A nanobody against a diguanylate cyclase from Aquificae, one substitution step after another

The target is a diguanylate cyclase from Aquificae, or one domain of it; enzymes of this family make the signalling molecule cyclic di-GMP. The binder is a single-domain antibody (VHH). Both chains are numbered sequentially, so the nanobody numbers follow no antibody scheme.

Target sequence: MRENVKITILKNLLEEVTKKYDYFLLQREKLLEETYKLSVTDELTGLYNRYYVLDRLENEIERALREKTSFSVVMLDLDNFKRINDKYGHLKGDEVLKKVADILKKHFRSYDVVARFGGDEFLILILSSESKNRIKKRLMDIRREIEKIFPEENLSVSFGIVTFPSDFKGLKNKDEIVRILISTVDSLMYKDKKKRKGML

Starting nanobody: EVQLVESGGGLVQAGGSLRLSCVASGITIADNAMAWYRQPPGNERDWVATITLFGTFYADSVKGRFTVSRDNAKNTLYLQMNSLEPEDTATYYCWDLQSKIWGQGTLVTVSS

Every pose and every effect on binding described here is computed from modeled structures, and none has been tested at the bench.

In the starting model, the nanobody sits on helical residues of the target between E176 and K194 and on the loop S166–L171. From CDR1, D31 forms a salt bridge with target K194 and N32 hydrogen-bonds to K191. From CDR2, L53, F54 and F57 cover a surface that includes I180, S187 and Y190, while T52 hydrogen-bonds to S183. From CDR3, L97 lies against D167, F168 and T184, Q98 reaches L188 and K191, and K100 pairs with D167 but also sits near the like-charged K132. Framework residues Y37 and W47 add contacts to K169, L171 and I180. This design is the first parent; a substitution is carried forward only when it is predicted to improve on the parent of the moment.

1. The first step is A59→L, late in CDR2. A59 has no steady contact with the target. Binding is predicted to hold steady versus the parent, which stays in place. L59 finds no steady contact either, so the larger side chain probably adds bulk without adding interface.

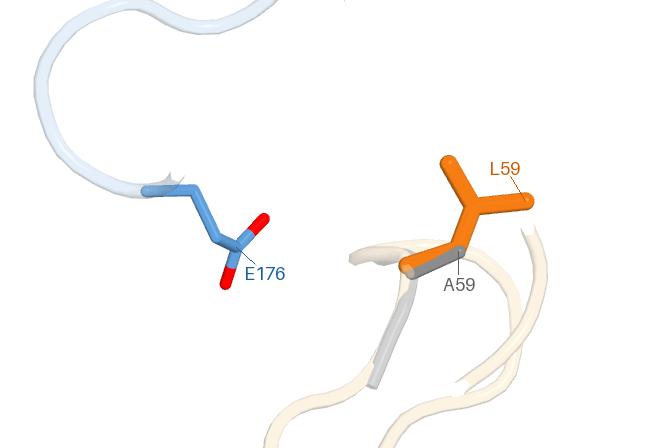
Close-up of A59→L near target E176, with the old side chain in gray, the new one in orange and the target in blue. Dashes in these pictures mark polar contacts in a single prediction; the text goes by what most predictions agree on, which may be fewer bonds.

2. Next is L97→N in CDR3. L97 rests against target D167, F168 and T184. The model expects a much looser binder than the parent, and the substitution is dropped. It gives no trustworthy placement for N97, so there are no new contacts to read. A likely reason is that a polar amide replaces a greasy side chain beside F168.

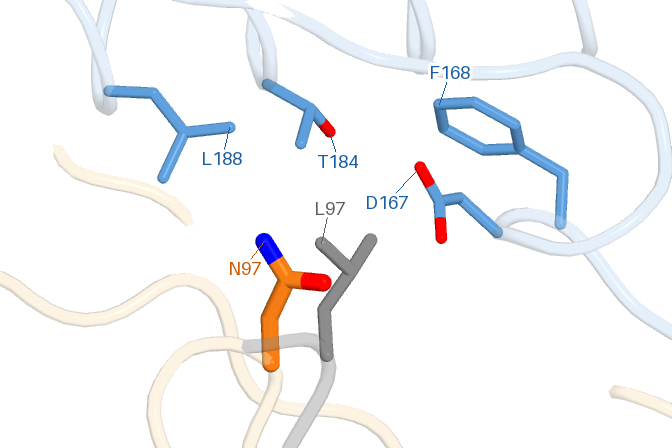
Close-up of L97→N with target D167, F168, T184 and L188.

3. This step is Y58→R in CDR2. Y58 only grazes target E176. The binder bearing R58 is predicted to engage the target as tightly as the parent does, so the parent is kept. R58 also only grazes E176, and the salt bridge from binder K63 to E176 disappears. The added positive charge seems to gain no firm partner, despite the acidic neighbor.

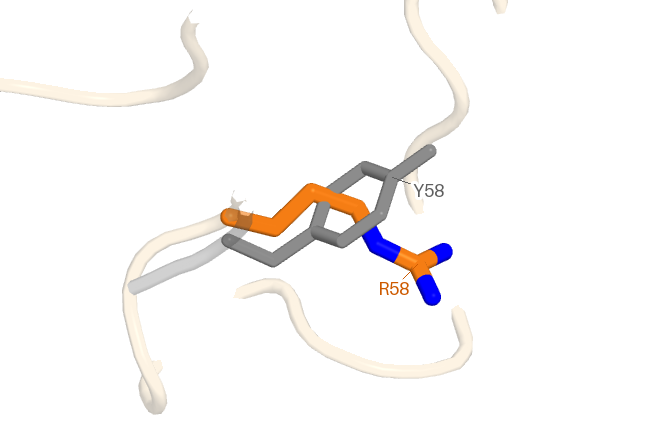
Close-up of Y58→R, with no target residue close enough to be drawn.

4. Here F54→L is made in CDR2. F54 lies against target D186, S187 and Y190. The call for F54→L is that predicted binding is well down, and the parent stands. L54 keeps only the D186 contact. The K63–E176 salt bridge is lost too, but it was also lost with Y58→R at no predicted cost. The smaller, non-aromatic side chain probably covers too little of this surface.

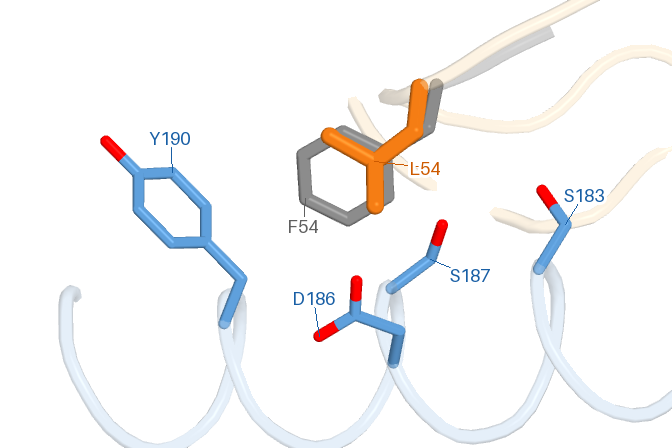
Close-up of F54→L with target S183, D186, S187 and Y190.

5. Two substitutions come together: L53→I in CDR2 and L97→M in CDR3. L53 touches target Y190 and its backbone hydrogen-bonds to S187; L97 contacts D167, F168 and T184. Predicted binding improves over the parent, and the pair becomes the new parent. I53 keeps Y190 but loses the backbone bond, while M97 keeps F168 and T184. The backbone of A30 gains a hydrogen bond to K191; A33 loses its packing on T184, and the K63–E176 salt bridge goes. Both new side chains remain hydrophobic, but the contacts do not explain the gain or show which substitution brings it.

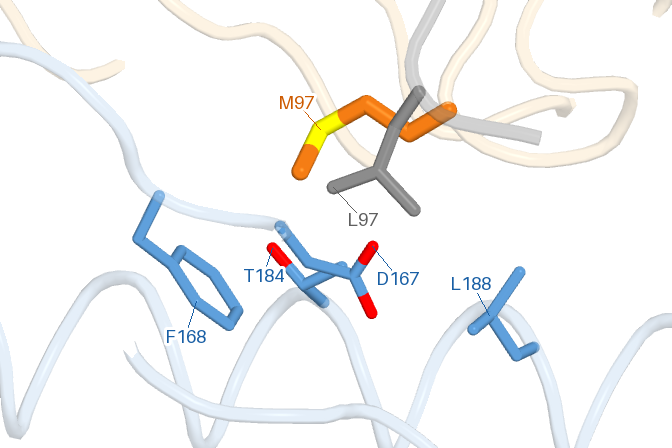
Close-up of L97→M with target D167, F168, T184 and L188.

6. This step pairs A33→E in CDR1 with K100→R in CDR3. A33 lightly touches target T184 and S187; K100 has its salt bridge with D167 and its like-charged neighbor K132. The double variant is likely a far looser binder than the parent, by the model's estimate, and is not carried forward. Neither new residue has a reliable placement. R100 keeps the positive charge, so the new negative charge at 33 is a plausible culprit, though the pair is never separated.

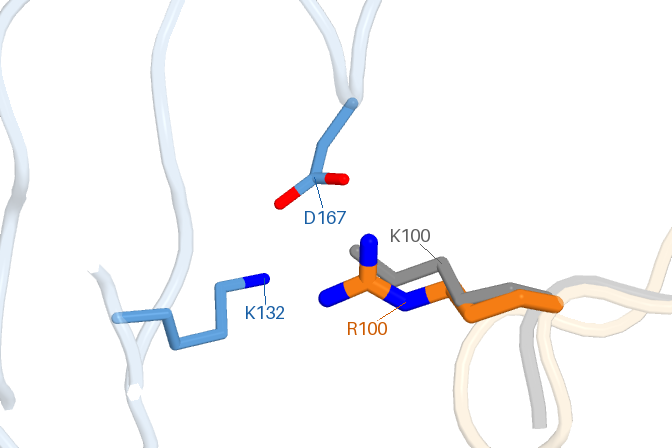
Close-up of K100→R laid onto the earlier design's pose, with target K132 and D167.

7. Now F54→L and F57→Y are combined in CDR2. F54 covers target D186 and S187, while F57 covers R179, I180 and S183. The binder bearing both is predicted to engage the target far less tightly than the parent does, and the parent remains. No dependable pose emerges for either residue. Loss of the aromatic ring at 54 probably contributes, since F54→L alone was also predicted to be costly; the share due to Y57 is unknown.

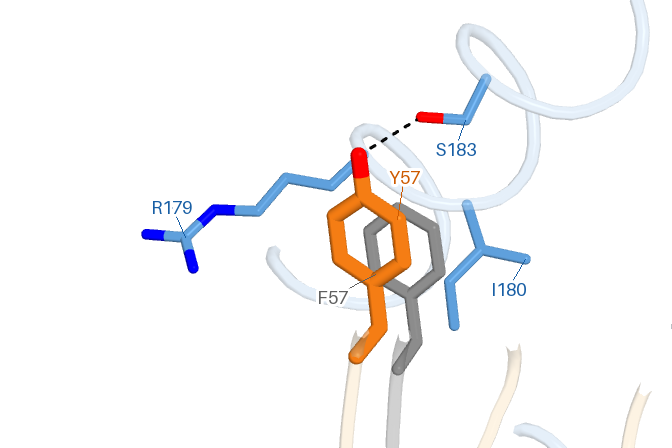
Close-up of F57→Y with target R179, I180 and S183.

8. The pair here is F57→L in CDR2 and K100→F in CDR3. F57 again covers target R179, I180 and S183, and K100 holds D167 while sitting near K132. The call for this pair is that predicted binding is sharply down, so neither is kept. The model places neither new side chain with confidence. F100 cannot supply the positive charge that paired with D167, which may be part of the problem, but the two effects cannot be told apart.

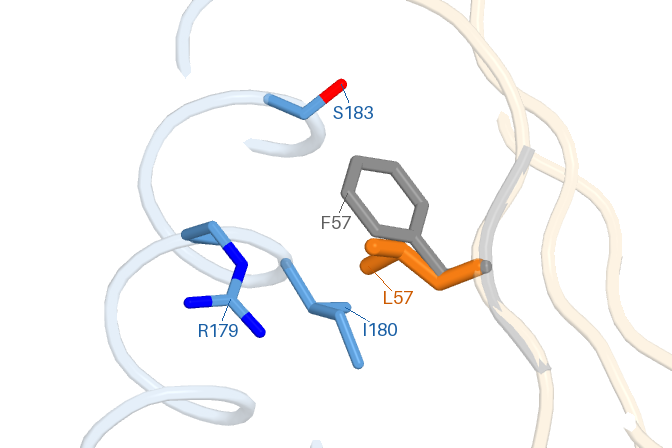
Close-up of F57→L laid onto the earlier design's pose, with target R179, I180 and S183.

9. A single substitution follows in CDR1, A33→V. A33 makes only light contact with target T184 and S187. Predicted binding improves over the parent, and V33 is carried forward. V33 now packs firmly against T184. The backbone of I53 regains its hydrogen bond to S187 and M97 reaches D167, while T50 leaves I180 and K63 comes near the like-charged R179. A modest increase in hydrophobic size probably fills space that alanine left open.

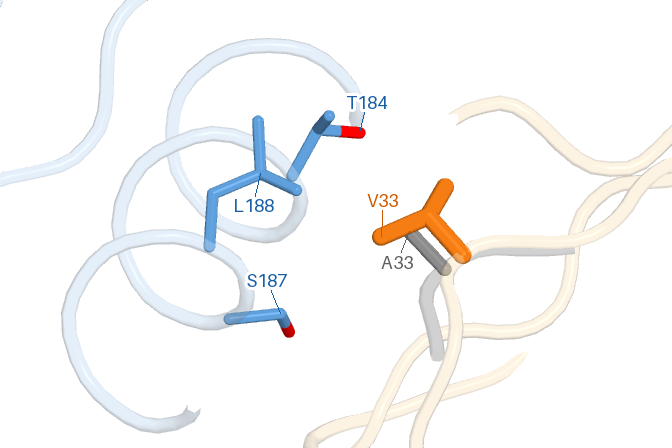
Close-up of A33→V with target T184, S187 and L188.

10. T52→N is made in CDR2. T52 both packs against and hydrogen-bonds to target S183. The model rates this variant as likely much looser than the parent, and T52 stays. N52 still hydrogen-bonds to S183, including its backbone, and touches S187. V33 gains L188 and W95 gains D167, but the backbone bonds from A30 to K191 and I53 to S187 vanish, and F57 leaves R179. Keeping a polar group at 52 is evidently not enough; the contacts alone do not settle why.

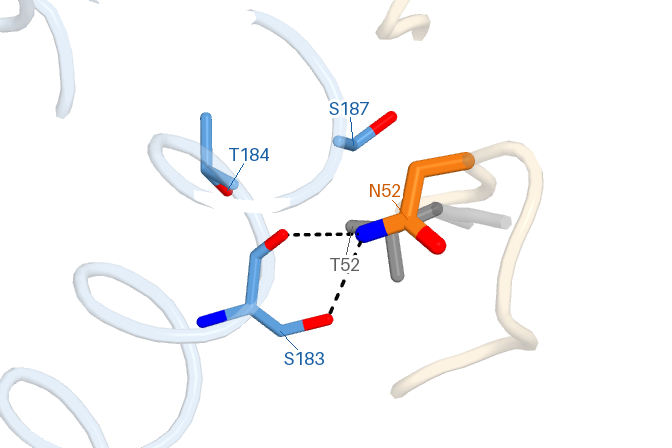
Close-up of T52→N with target S183, T184 and S187.

11. V33→F in CDR1 is joined by T52→V in CDR2. V33 packs on target T184, and T52 packs on and hydrogen-bonds to S183. The binder bearing both is predicted to engage the target far less tightly than the parent does, and is set aside. F33 spreads over T184, S187 and L188, and M97 also reaches L188. V52 still touches S183 but cannot make the side-chain hydrogen bond, and the A30 backbone bond to K191 is gone. The lost polarity at 52 may matter, but the larger ring at 33 could also be at fault.

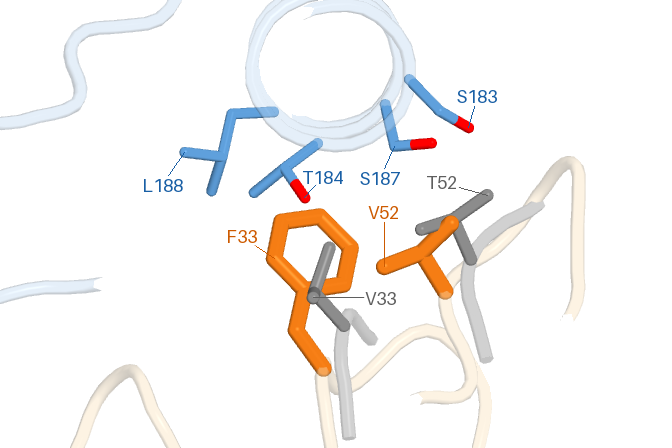
Close-up of V33→F and T52→V with target S183, T184, S187 and L188.

12. T52→Y is the next substitution in CDR2, again replacing the threonine that packs on and hydrogen-bonds to target S183. The call for T52→Y is that predicted binding is far down, and the parent is unchanged. Y52 has no credible placement. Tyrosine keeps a hydroxyl but is much larger, so crowding is a reasonable inference.

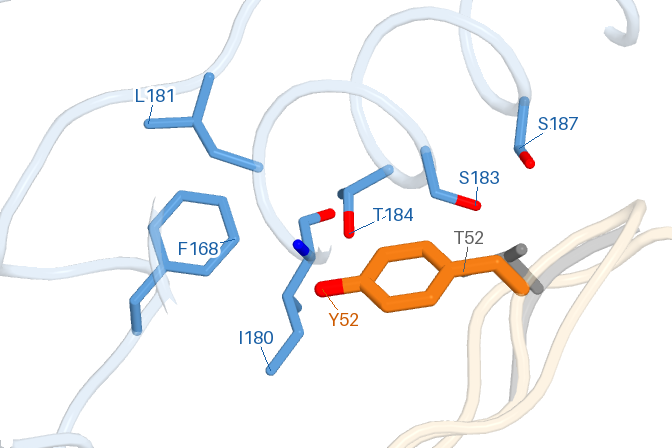
Close-up of T52→Y laid onto the earlier design's pose, with target F168, I180, L181, S183, T184 and S187.

13. This step joins G55→A in CDR2 with Q98→E in CDR3. G55 skims target S183, and Q98 skims K191. Predicted binding improves over the parent, and both substitutions are carried forward. A55 still only skims S183. E98 forms a salt bridge with K191 and packs on L188, which M97 also reaches, while the A30 backbone bond to K191 is lost. The new opposite-charge pair is the likelier source of the gain, though the two substitutions are not tested apart.

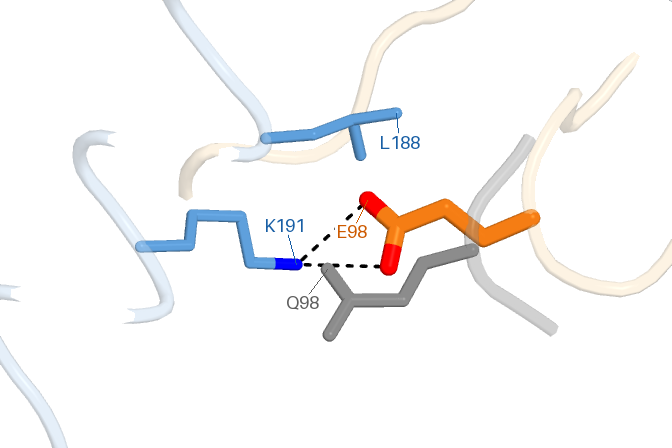
Close-up of Q98→E with target L188 and K191.

14. I29→V and D31→T are made together in CDR1. I29 has no steady target contact; D31 packs on target K191 and forms a salt bridge with K194. The double variant is likely on par with the parent, according to the model, and is not adopted. V29 remains without a steady contact, and T31 keeps K191 but gives up the salt bridge. That charge pair may contribute little here.

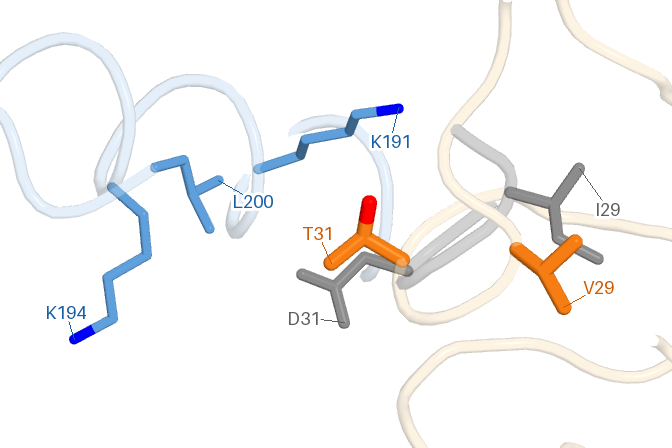
Close-up of I29→V and D31→T with target K191, K194 and L200.

15. N32→Y in CDR1 accompanies Y58→F in CDR2. N32 hydrogen-bonds to target K191, and Y58 grazes E176. The binder bearing both is predicted to engage the target as tightly as the parent does, so the parent is retained. Y32 merely brushes K191, and F58 still grazes E176. K100 gains packing on D167 while M97 loses T184. The hydrogen bond from N32 seems dispensable in this pairing, although small opposing effects could be hidden.

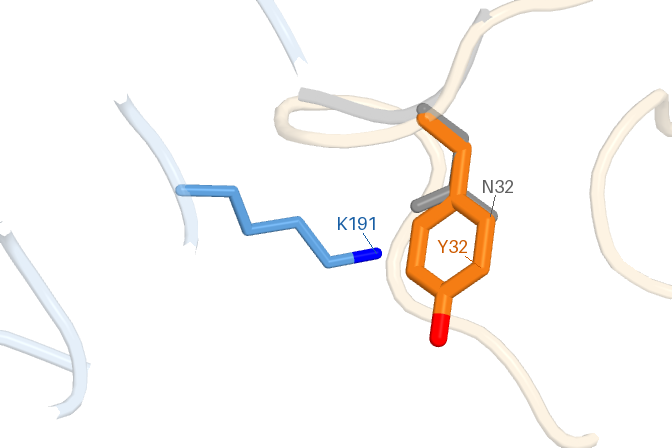
Close-up of N32→Y with target K191.

16. D31→T returns, now with K100→N in CDR3. D31 packs on target K191 and pairs with K194; K100 pairs with D167 near K132. The call for this pair is that predicted binding is flat, and neither is kept. T31 packs on and hydrogen-bonds to K191, while N100 has no steady contact. Removing the charge at 100 loses an attraction to D167 but also a repulsion from K132, which may roughly cancel.

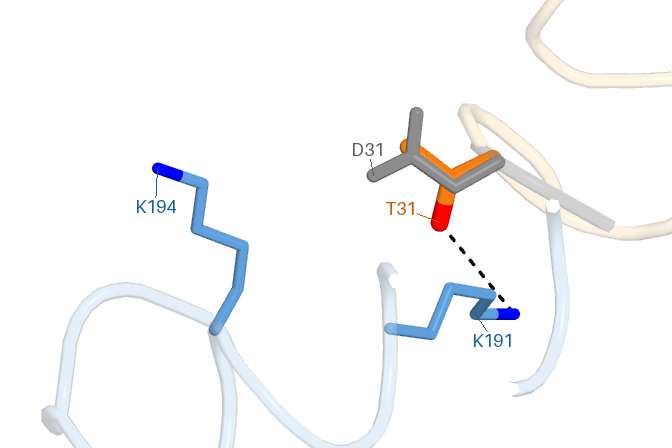
Close-up of D31→T with target K191 and K194.

17. D31→T is then made alone, replacing the CDR1 aspartate that packs on target K191 and forms the salt bridge with K194. Predicted binding holds steady versus the parent, which is kept. T31 still packs on K191, without the salt bridge. The isolated substitution supports the inference that the K194 pairing adds little.

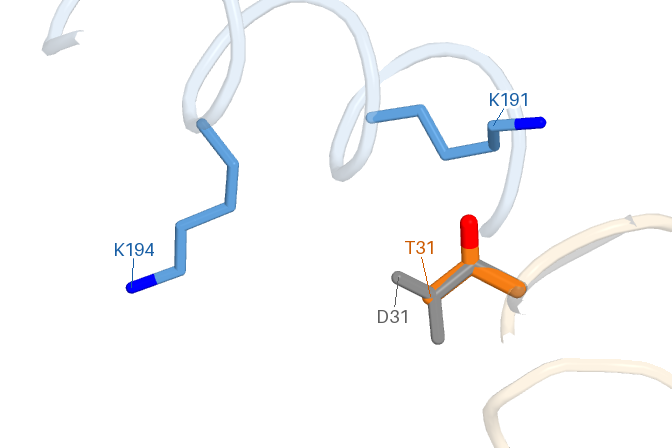
Close-up of D31→T alone, with target K191 and K194.

18. Y58→V is made in CDR2, where Y58 only grazes target E176. The variant is likely on par with the parent by prediction, and the parent is not replaced. V58 grazes E176 in the same way. The side chain here probably sits too far out of the interface for its size or aromaticity to matter much.

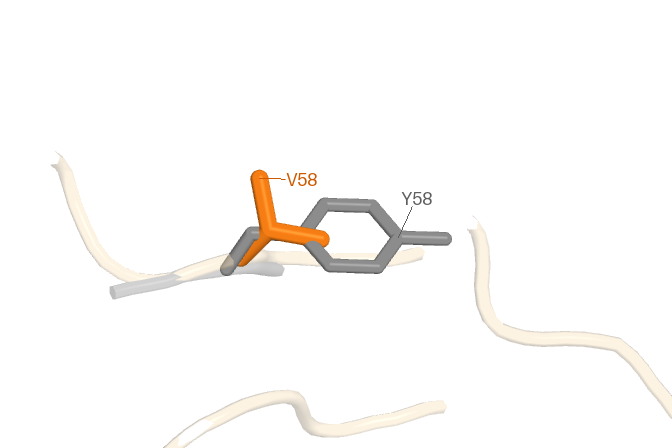
Close-up of Y58→V, with no target residue close enough to be drawn.

The best design overall is therefore the parent set at step 13, carrying A33→V, L53→I, G55→A, L97→M and Q98→E. It is predicted to bind far better than the starting nanobody.

Final nanobody: EVQLVESGGGLVQAGGSLRLSCVASGITIADNVMAWYRQPPGNERDWVATITIFATFYADSVKGRFTVSRDNAKNTLYLQMNSLEPEDTATYYCWDMESKIWGQGTLVTVSS

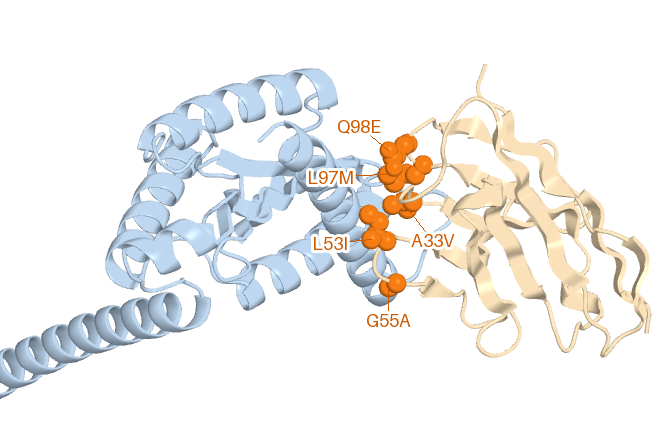
The whole final complex, with the target in pale blue, the binder in pale orange and the side chains that differ from the start as orange spheres.

What does this target want from a binder? The predictions favor a hydrophobic center with well-placed polar contacts around it. At binder position 97, near target D167, F168 and T184, they favor a hydrophobic side chain and disfavor asparagine; methionine is promising, but was tried only alongside L53→I. Position 54 calls for phenylalanine over D186, S187 and Y190, since leucine alone is predicted to be costly. F57 is best kept, although both of its replacements were tried only in pairs.

Position 33 favors valine, a modest hydrophobic fit against T184. Glutamate and phenylalanine there appear only in poor pairs, so they are cautions rather than proven faults. Position 52 favors threonine beside S183: asparagine and tyrosine are each predicted to be much worse alone, and valine fares badly in company. Near K191, a glutamate at 98 looks favorable, with the reservation that G55→A came with it.

Positions 31, 58 and 59 look tolerant of the substitutions tried, and gain little from them. At 100, asparagine is neutral alongside D31→T, while arginine and phenylalanine appear only in poor pairs, so lysine is a sensible default rather than a demonstrated need. Above all, the predictions advise against judging a substitution by its count of polar contacts: N52 keeps its bond to S183 and still fares badly, while T31 gives up a salt bridge at no predicted cost.